The target was 3-octaprenyl-4-hydroxybenzoate carboxy-lyase from a Kiritimatiellaceae bacterium, possibly a single domain of it. The binder was a 124-residue nanobody.

Target sequence: MNLVLALTGASGSYVAKSIMKKSKWPITLIASKMGRMVYEQEVDNFSWLEENADQVWKDSDLSATVSSGSVPTVGMVVVPCSANTLGKVSHGIADSLVSRAVHCHLKERRKVVLCIREAPWSSITAKNASLFSEAGGIVMPVSPPYYMGKGRKPDEIKVSEMLDFYADHVLSLFGQEADQTWEDVRKWGNK

Starting nanobody: QVQLVESGGGSVQAGGSLRLSCAASGSDIDSYAMAWFRQAPGKGREGVAVIAFSSAYADAVKGRFTISQDNAKNTLYLQMNSLKPEDTAMYYCAAARGYRSRRSLLLPSTLDYWGQGTQVTVSS

This is the structural model for those sequences.
Amino acid sequence: MNLVLALTGASGSYVAKSIMKKSKWPITLIASKMGRMVYEQEVDNFSWLEENADQVWKDSDLSATVSSGSVPTVGMVVVPCSANTLGKVSHGIADSLVSRAVHCHLKERRKVVLCIREAPWSSITAKNASLFSEAGGIVMPVSPPYYMGKGRKPDEIKVSEMLDFYADHVLSLFGQEADQTWEDVRKWGNK
Amino acid sequence: QVQLVESGGGSVQAGGSLRLSCAASGSDIDSYAMAWFRQAPGKGREGVAVIAFSSAYADAVKGRFTISQDNAKNTLYLQMNSLKPEDTAMYYCAAARGYRSRRSLLLPSTLDYWGQGTQVTVSS
Repeated sequence: MNLVLALTGASGSYVAKSIMKKSKWPITLIASKMGRMVYEQEVDNFSWLEENADQVWKDSDLSATVSSGSVPTVGMVVVPCSANTLGKVSHGIADSLVSRAVHCHLKERRKVVLCIREAPWSSITAKNASLFSEAGGIVMPVSPPYYMGKGRKPDEIKVSEMLDFYADHVLSLFGQEADQTWEDVRKWGNK
Repeated sequence: QVQLVESGGGSVQAGGSLRLSCAASGSDIDSYAMAWFRQAPGKGREGVAVIAFSSAYADAVKGRFTISQDNAKNTLYLQMNSLKPEDTAMYYCAAARGYRSRRSLLLPSTLDYWGQGTQVTVSS
């Protein structure tokens, strides 16, 4: 079974690369045009994600089988998740492949994680996140804790390290064993 | 159900250029991975170029051919420069919805929809 990895037009695209590198499961990749563009601005050539995915779909392909409940998946990660995508999926709007797949995962009671980087939050964003959580989804802001640095000062920690830690946590929500756990990091940070 | 119609084929001398077009109808090509294939007489179809989120090319045409698409016109293009007699073939436009890898789209079995072809003849 594949893990579904979806990119929408928002900041935080490195996490998608980190998940692709770390995932034990084959990846079904979905990307919007804007998701590809932001990834290329922030990370590197999108072709690397294309080449490492087991299956690839464009977000505009509304007939893709990944949006069918009869196709089993490990679950779905939307990273980065735009505020627009959060709003759509929180209100049952399924007008793209990503939003259709999110809806399918919710109705099949499969795990779906939305990785939101937006800050600050409007009350609209907060209400949408609450609605999505109530529907059985997981809203996971891209905000790894400072103690992941294990006693190092902020200027000693690369942003990629923080995002790799976040990606490990995302994968742990689907049952993949992480290189580090919250407990390991918490214990280290209390020294 | 996308329908694909190629045009722009013809005869040209070695070293010349041609631009093939593939007009699509019934669906937006933006929803597909698109490809050009060719078939020389007595041979199987071989992948020439693909475009999905990014492009890939068969080794034989790298640096000489460029695949592109214009989503507003719903049209796929193949710009063929520095043509050689071995480029003589029937050229086909093809499309796939989902795919395993960009390079796998150079294999004919991975494409779901095909055009009728346009002939390219390159004389010495």

The site on the target included helical residues R36, F46, S47, E50 and E51, strand residues A31 and Q55 to W57, and loop residues such as D54 and K58 to D61. Numbering is sequential along each chain and follows no antibody scheme. All structures and effects on binding came from computation, with no experiment behind them. Each mutant was built on and compared with the parent, the best design up to that point.

## Mutant 1: F53Y and R103S

Set against the starting nanobody, this variant was predicted to be a much stronger binder. In CDR2, F53 had packed against target A31, R36, F46, E50, V56 and K58. Tyrosine kept those contacts, added W57, and hydrogen-bonded to the backbone of target A31, W57 and D59, suggesting that its hydroxyl suited the pocket's polar lining. In CDR3, R103 had made no stable contact, whereas serine bonded to target E51 through both backbone and side chain. Either replacement could have contributed, and both were carried forward.

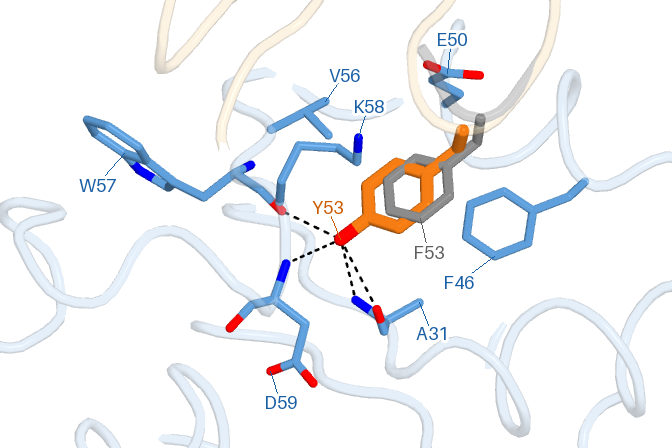
F53Y among target A31, F46, E50 and V56 to D59, with the old side chain gray, the new one orange and target residues blue. Here and below, any dashes link polar atoms that lie close in one sampled model; the text goes by what most predictions agree on, which may be fewer bonds.

## Mutant 2: G98K and R100Y

With these CDR3 replacements, binding was expected to weaken. Lysine at 98 lay against target Q55 and W57, where glycine had only grazed the strand. Position 100 made glancing contacts near target D54 as either residue, and binder R102 lost its packing against target E51. Losing glycine's flexibility or arginine's charge may have hurt, but the contacts did not settle the cause. The parent was kept.

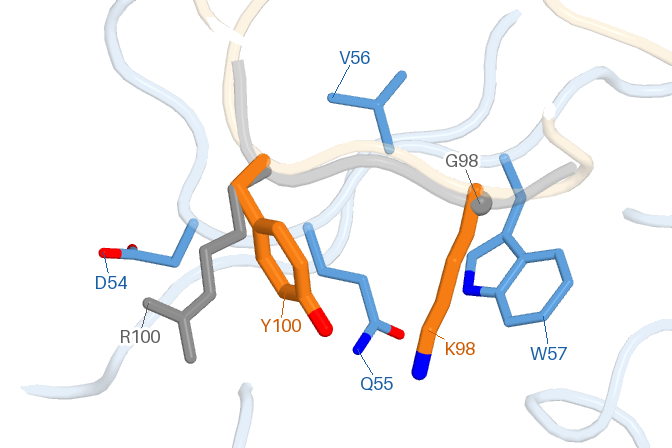
G98K and R100Y beside target D54, Q55, V56 and W57.

## Mutant 3: Y99K

A quick pass on Y99K predicted a large loss of binding. In CDR3, Y99 had hydrogen-bonded to target E50, packed against E50 and V56, and paired its backbone with that of V56. The lysine mutant could not be placed reliably on the target. A positive charge near E50 was apparently no substitute for the ring and its hydroxyl, so Y99 stayed.

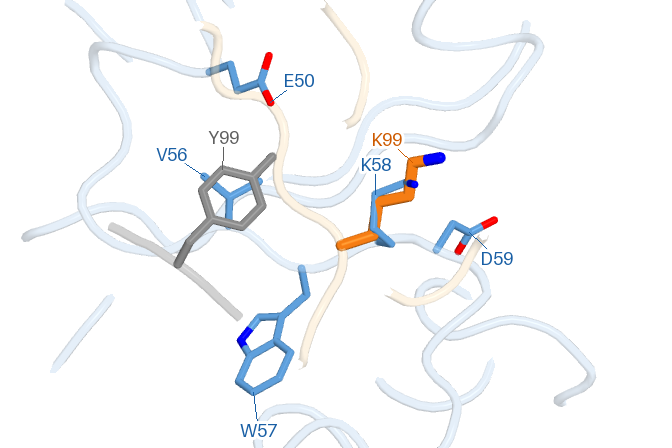
Y99K laid onto the parent's pose, near target E50 and V56 to D59.

## Mutant 4: R97S and S101N

This CDR3 variant came out as a stronger binder in the model. Serine at 97 traded arginine's salt bridge with target D61 and its contacts with S63 for a hydrogen bond to D61. Asparagine at 101 rested against target E51, which serine had hardly reached. Binder Y99 and R100 also gained backbone bonds to target Q55, so the loop may have settled more closely along the strand. Credit could not be divided between the replacements, and both entered the parent.

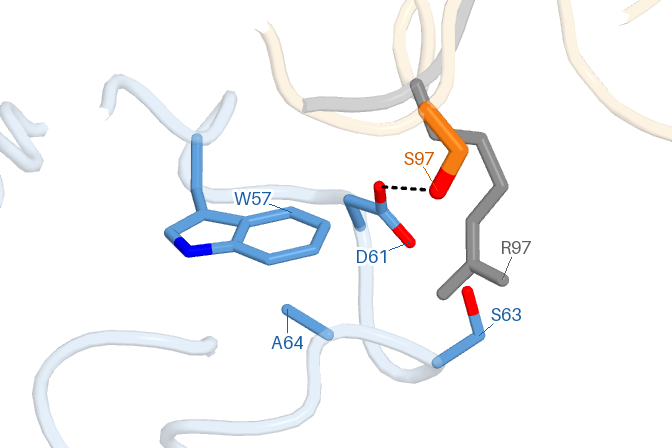
R97S near target W57, D61, S63 and A64.

## Mutant 5: S31A

With S31A introduced into CDR1, predicted binding stayed about the same. Serine had hydrogen-bonded to the backbone of target S60 and leaned on D61, while alanine simply packed against both. The hydroxyl seemed dispensable, perhaps because the added packing made up for it. The parent kept S31.

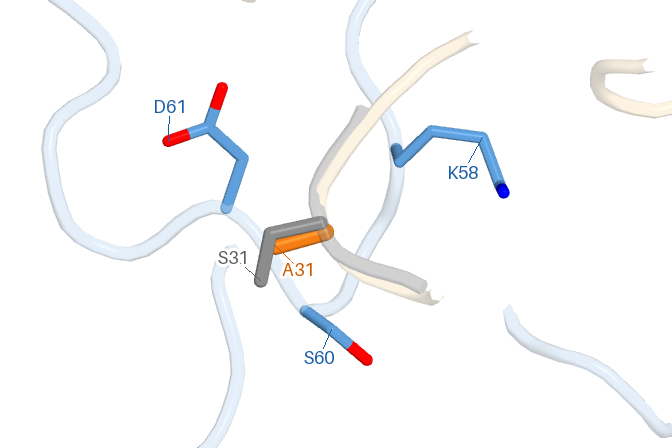
Binder S31A beside target K58, S60 and D61.

## Mutant 6: Y53W and S54L

This CDR2 pair appeared to hurt predicted binding badly. Tryptophan still touched much of the pocket, but lost target V56, W57 and tyrosine's hydrogen bonds. Leucine stayed against target S47 without serine's bonds to E50. Binder D30 also lost its salt bridge with target K58 and its bonds to S60. Greasy bulk seemed a poor exchange for these polar contacts, and neither replacement was kept.

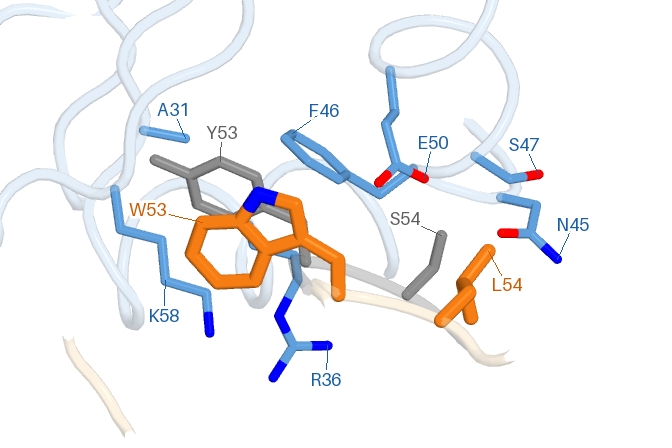
Y53W and S54L among target A31, R36, F46, S47, E50 and K58.

## Mutant 7: Y53F and S54T

Relative to the parent, this variant was modelled as a far weaker binder. Threonine preserved serine's bonds to target E50 and added packing against F46. Phenylalanine retained most of the ring contacts but could not bond to the backbone of target A31, W57 and D59. Binder D30 shifted its salt bridge from target K58 to K33. The missing hydroxyl was the likelier cause, although threonine was not tested alone. The parent stood.

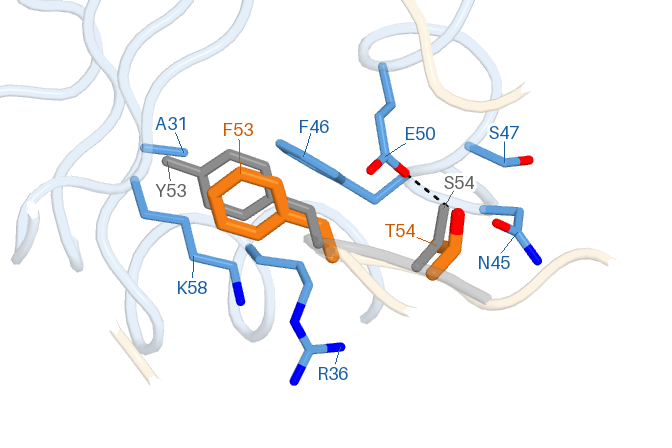
Y53F and S54T near target A31, R36, F46, S47, E50 and K58.

## Mutant 8: Y32Q and S54K

Once these replacements were introduced, computed binding fell sharply. In CDR1, Y32 had bonded to target K58 through its backbone, while in CDR2, S54 had fitted against target S47 and E50. No dependable bound arrangement emerged for the mutant. Lysine may have been too long for serine's place, but an effect of glutamine could not be excluded. Both were dropped.

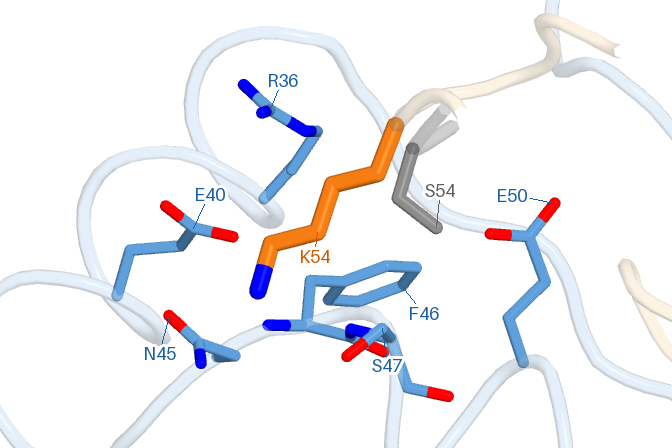
S54K laid onto the parent's pose, near target R36, E40, F46, S47 and E50.

## Mutant 9: Y53W

On its own, Y53W looked very damaging to predicted binding. The larger ring reached target S32 and K33 but left V56 and W57, and the bonds to the backbone of target A31, W57 and D59 disappeared. Tryptophan probably could not sit as tyrosine did. This replacement was thus enough for a large loss without the leucine of mutant 6, and it was discarded.

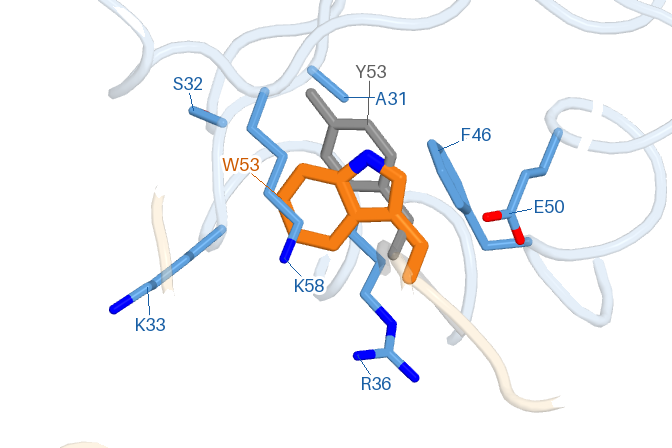
Y53W against target A31, S32, K33, R36, F46, E50 and K58.

## Mutant 10: Y53I

The Y53I variant was a much weaker predicted binder than the parent. Isoleucine packed only against target R36, F46 and E50, and bonded to R36 and E50 through its backbone. The short, branched side chain seemed unable to fill the pocket and had no polar tip for target A31, W57 and D59. Tyrosine was retained.

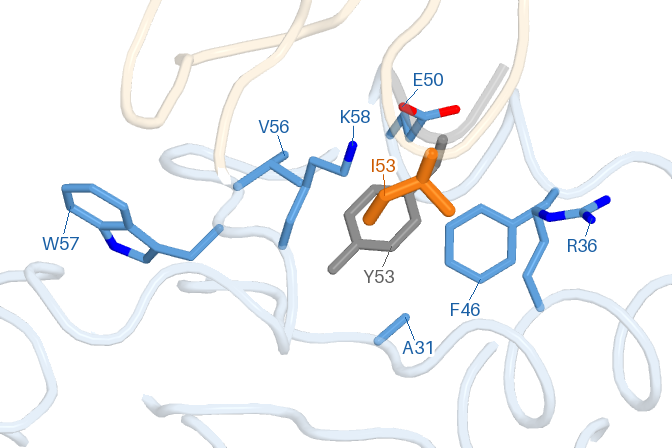
Y53I in the pocket of target A31, R36, F46, E50 and V56 to K58.

## Mutant 11: S54N

With asparagine in place of binder S54, binding was predicted to weaken. The new side chain hydrogen-bonded to target E40 and the backbone of S47, and the binder's backbone bond to E50 survived. Serine's side-chain bond to E50 was lost, however. The new bonds apparently did not make up for a small hydroxyl placed beside that glutamate, so S54 stayed.

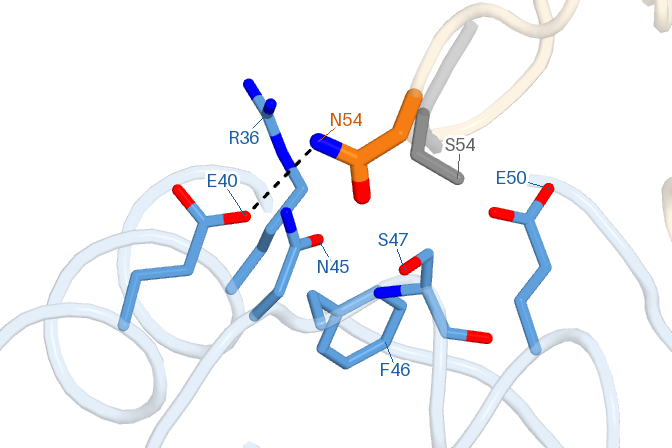
S54N near target R36, E40, N45, F46, S47 and E50.

## Mutant 12: S103R

Restoring the original arginine at 103 seemed to hurt binding in the model. Serine's bonds to target E51 vanished, and arginine found no lasting partner. Binder N101 also stopped packing against E51, and R100 lost its backbone pairing with target Q55. This isolated a benefit of S103, which probably helped seat the CDR3 loop. It remained in the parent.

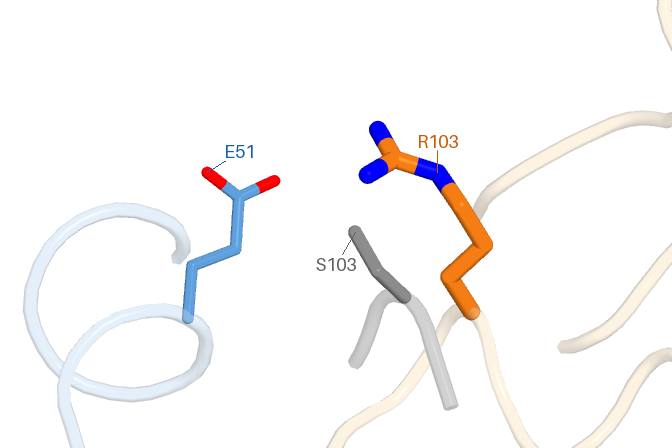
S103R beside target E51.

## Mutant 13: R102L

Compared with the parent, the R102L variant was predicted to bind more strongly. In CDR3, arginine had packed against target E50 and E51 and formed a salt bridge with E51. Leucine gave up E51, kept the packing and backbone pairing with E50, and added contact with S47. Binder S54 also gained a bond to the backbone of S47. A compact nonpolar fit against the helix was plausibly worth more than the salt bridge, since solvent often weakens surface charge pairs. L102 was carried forward.

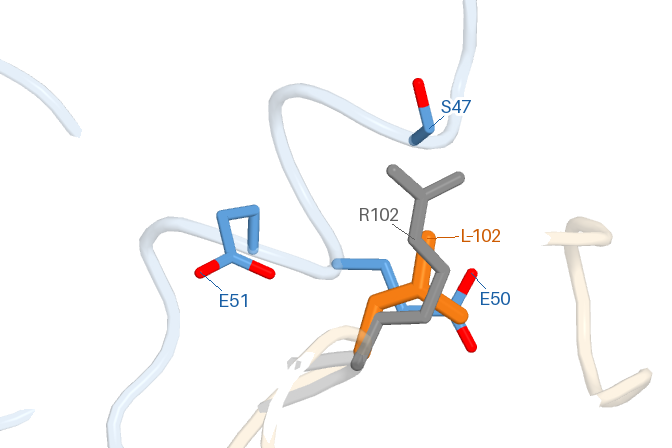
R102L against target S47, E50 and E51.

## Mutant 14: D30P and Y53L

With this pair in the binder, the model predicted a steep drop in binding. Proline in CDR1 kept the backbone bonds to target K58 and S60 but lost aspartate's side-chain interactions with both. Leucine packed against target F46, E50, V56 and K58 without tyrosine's bonds to A31, W57 and D59. The other results at 53 pointed toward leucine, though proline may have added to the loss. Neither was adopted.

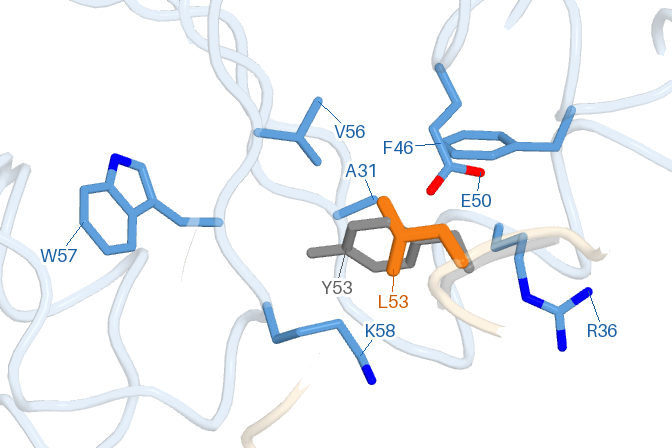
Y53L among target A31, R36, F46, E50 and V56 to K58.

## Mutant 15: D30E and Y32H

These CDR1 replacements looked neutral for predicted binding. Glutamate lost aspartate's salt bridge with target K58 and its side-chain bond to S60, but the backbone bonds to both persisted. Histidine likewise kept the backbone bond to K58. CDR1 therefore seemed to hold this target loop mostly through its main chain. The parent was unchanged.

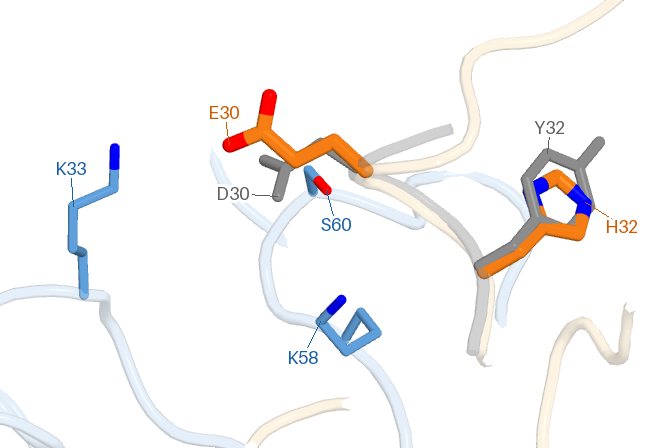
D30E and Y32H near target K33, K58 and S60.

## Mutant 16: Y32M and S97R

This variant and the parent were modelled as roughly equivalent binders. Methionine preserved the backbone bond to target K58, and arginine replaced serine's hydrogen bond to target D61 with a salt bridge and packing. Unless the effects cancelled, both positions were tolerant. That hinted that S101N had mattered more in mutant 4, without establishing it. The parent was kept.

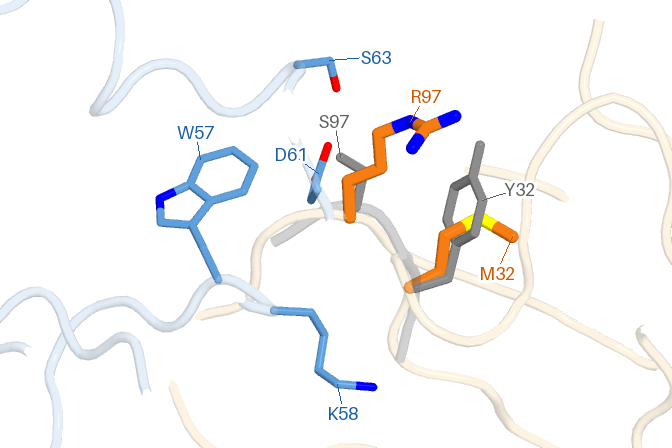
Y32M and S97R near target W57, K58, D61 and S63.

## Mutant 17: Y53R and S54D

When both CDR2 positions were given charges, binding was expected to weaken greatly. The mutant yielded no trustworthy pose, so new contacts could not be read. Arginine would have entered tyrosine's pocket near target R36 and K58, and aspartate would have faced target E50, serine's former partner. Either pairing of like charges could have been costly, and both replacements were set aside.

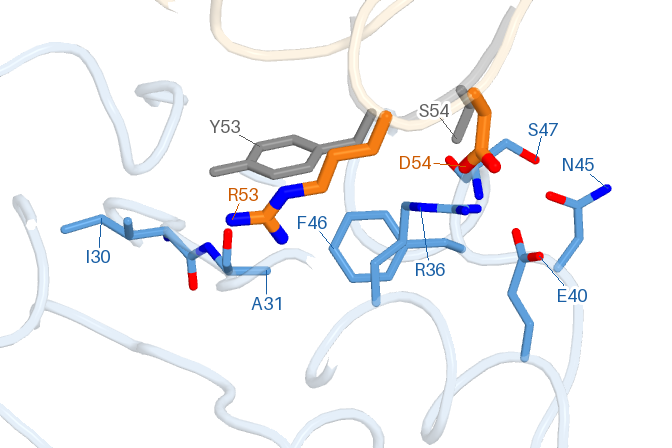
Y53R and S54D laid onto the parent's pose, near target A31, R36, E40, F46 and S47.

## Mutant 18: Y53R

Y53R alone seemed severely harmful to predicted binding, and again the nanobody could not be positioned with confidence. Arginine was therefore sufficient for a large loss without the aspartate. A flexible, charged chain presumably could not reproduce tyrosine's ring packing and hydroxyl bonds. Y53 stayed.

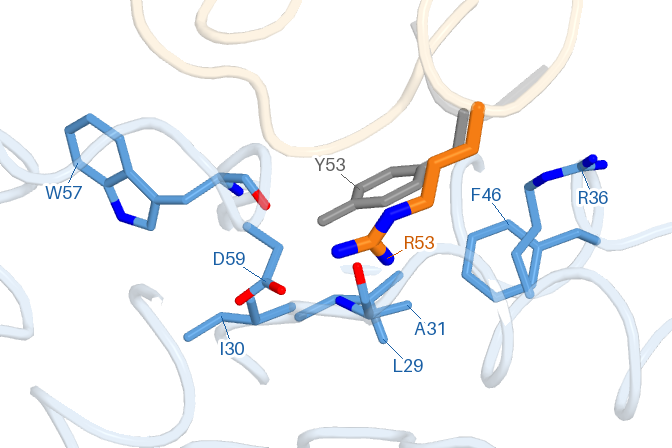
Y53R laid onto the parent's pose, near target A31, R36, F46, W57 and D59.

## The best design and what the target favored

The best design was mutant 13, carrying F53Y, R97S, S101N, R102L and R103S. It was predicted to bind far better than the starting nanobody, through a confidently modelled interface.

Final nanobody: QVQLVESGGGSVQAGGSLRLSCAASGSDIDSYAMAWFRQAPGKGREGVAVIAYSSAYADAVKGRFTISQDNAKNTLYLQMNSLKPEDTAMYYCAAASGYRNLSSLLLPSTLDYWGQGTQVTVSS

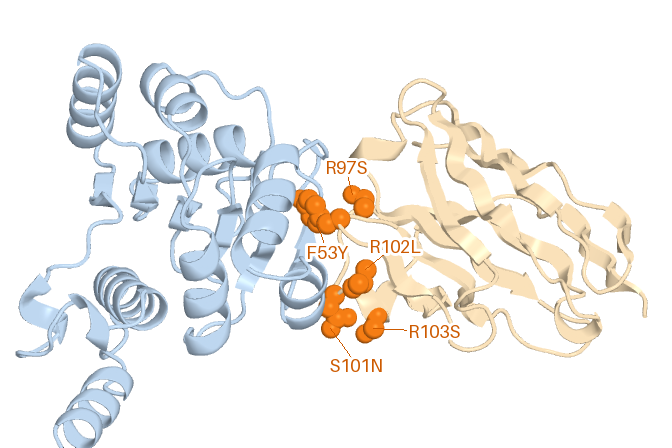
The final complex, with the target pale blue, the binder pale orange and side chains that differ from the start as orange spheres.

Above all, the predictions favored tyrosine at binder position 53, with its ring in the pocket around target F46 and V56 and its hydroxyl available to the backbone of A31, W57 and D59. Every mutant that removed it fared far worse. Around target S47, E50 and E51, they favored small hydroxyls at binder 54 and 103, tyrosine at 99 and leucine at 102. N101 and S97 were favored as a pair, although 97 also appeared to accept arginine. Binder positions 30 to 32 tolerated several side chains while CDR1 kept its backbone bonds to target K58 and S60.

The predictions argued against larger, aliphatic or charged residues at 53, longer side chains at 54, and combining G98K with R100Y. They also discouraged adding positive charge merely because the site was acidic: lysine at 99 and arginine at 102 or 103 each fared worse than the neutral residue in the final design.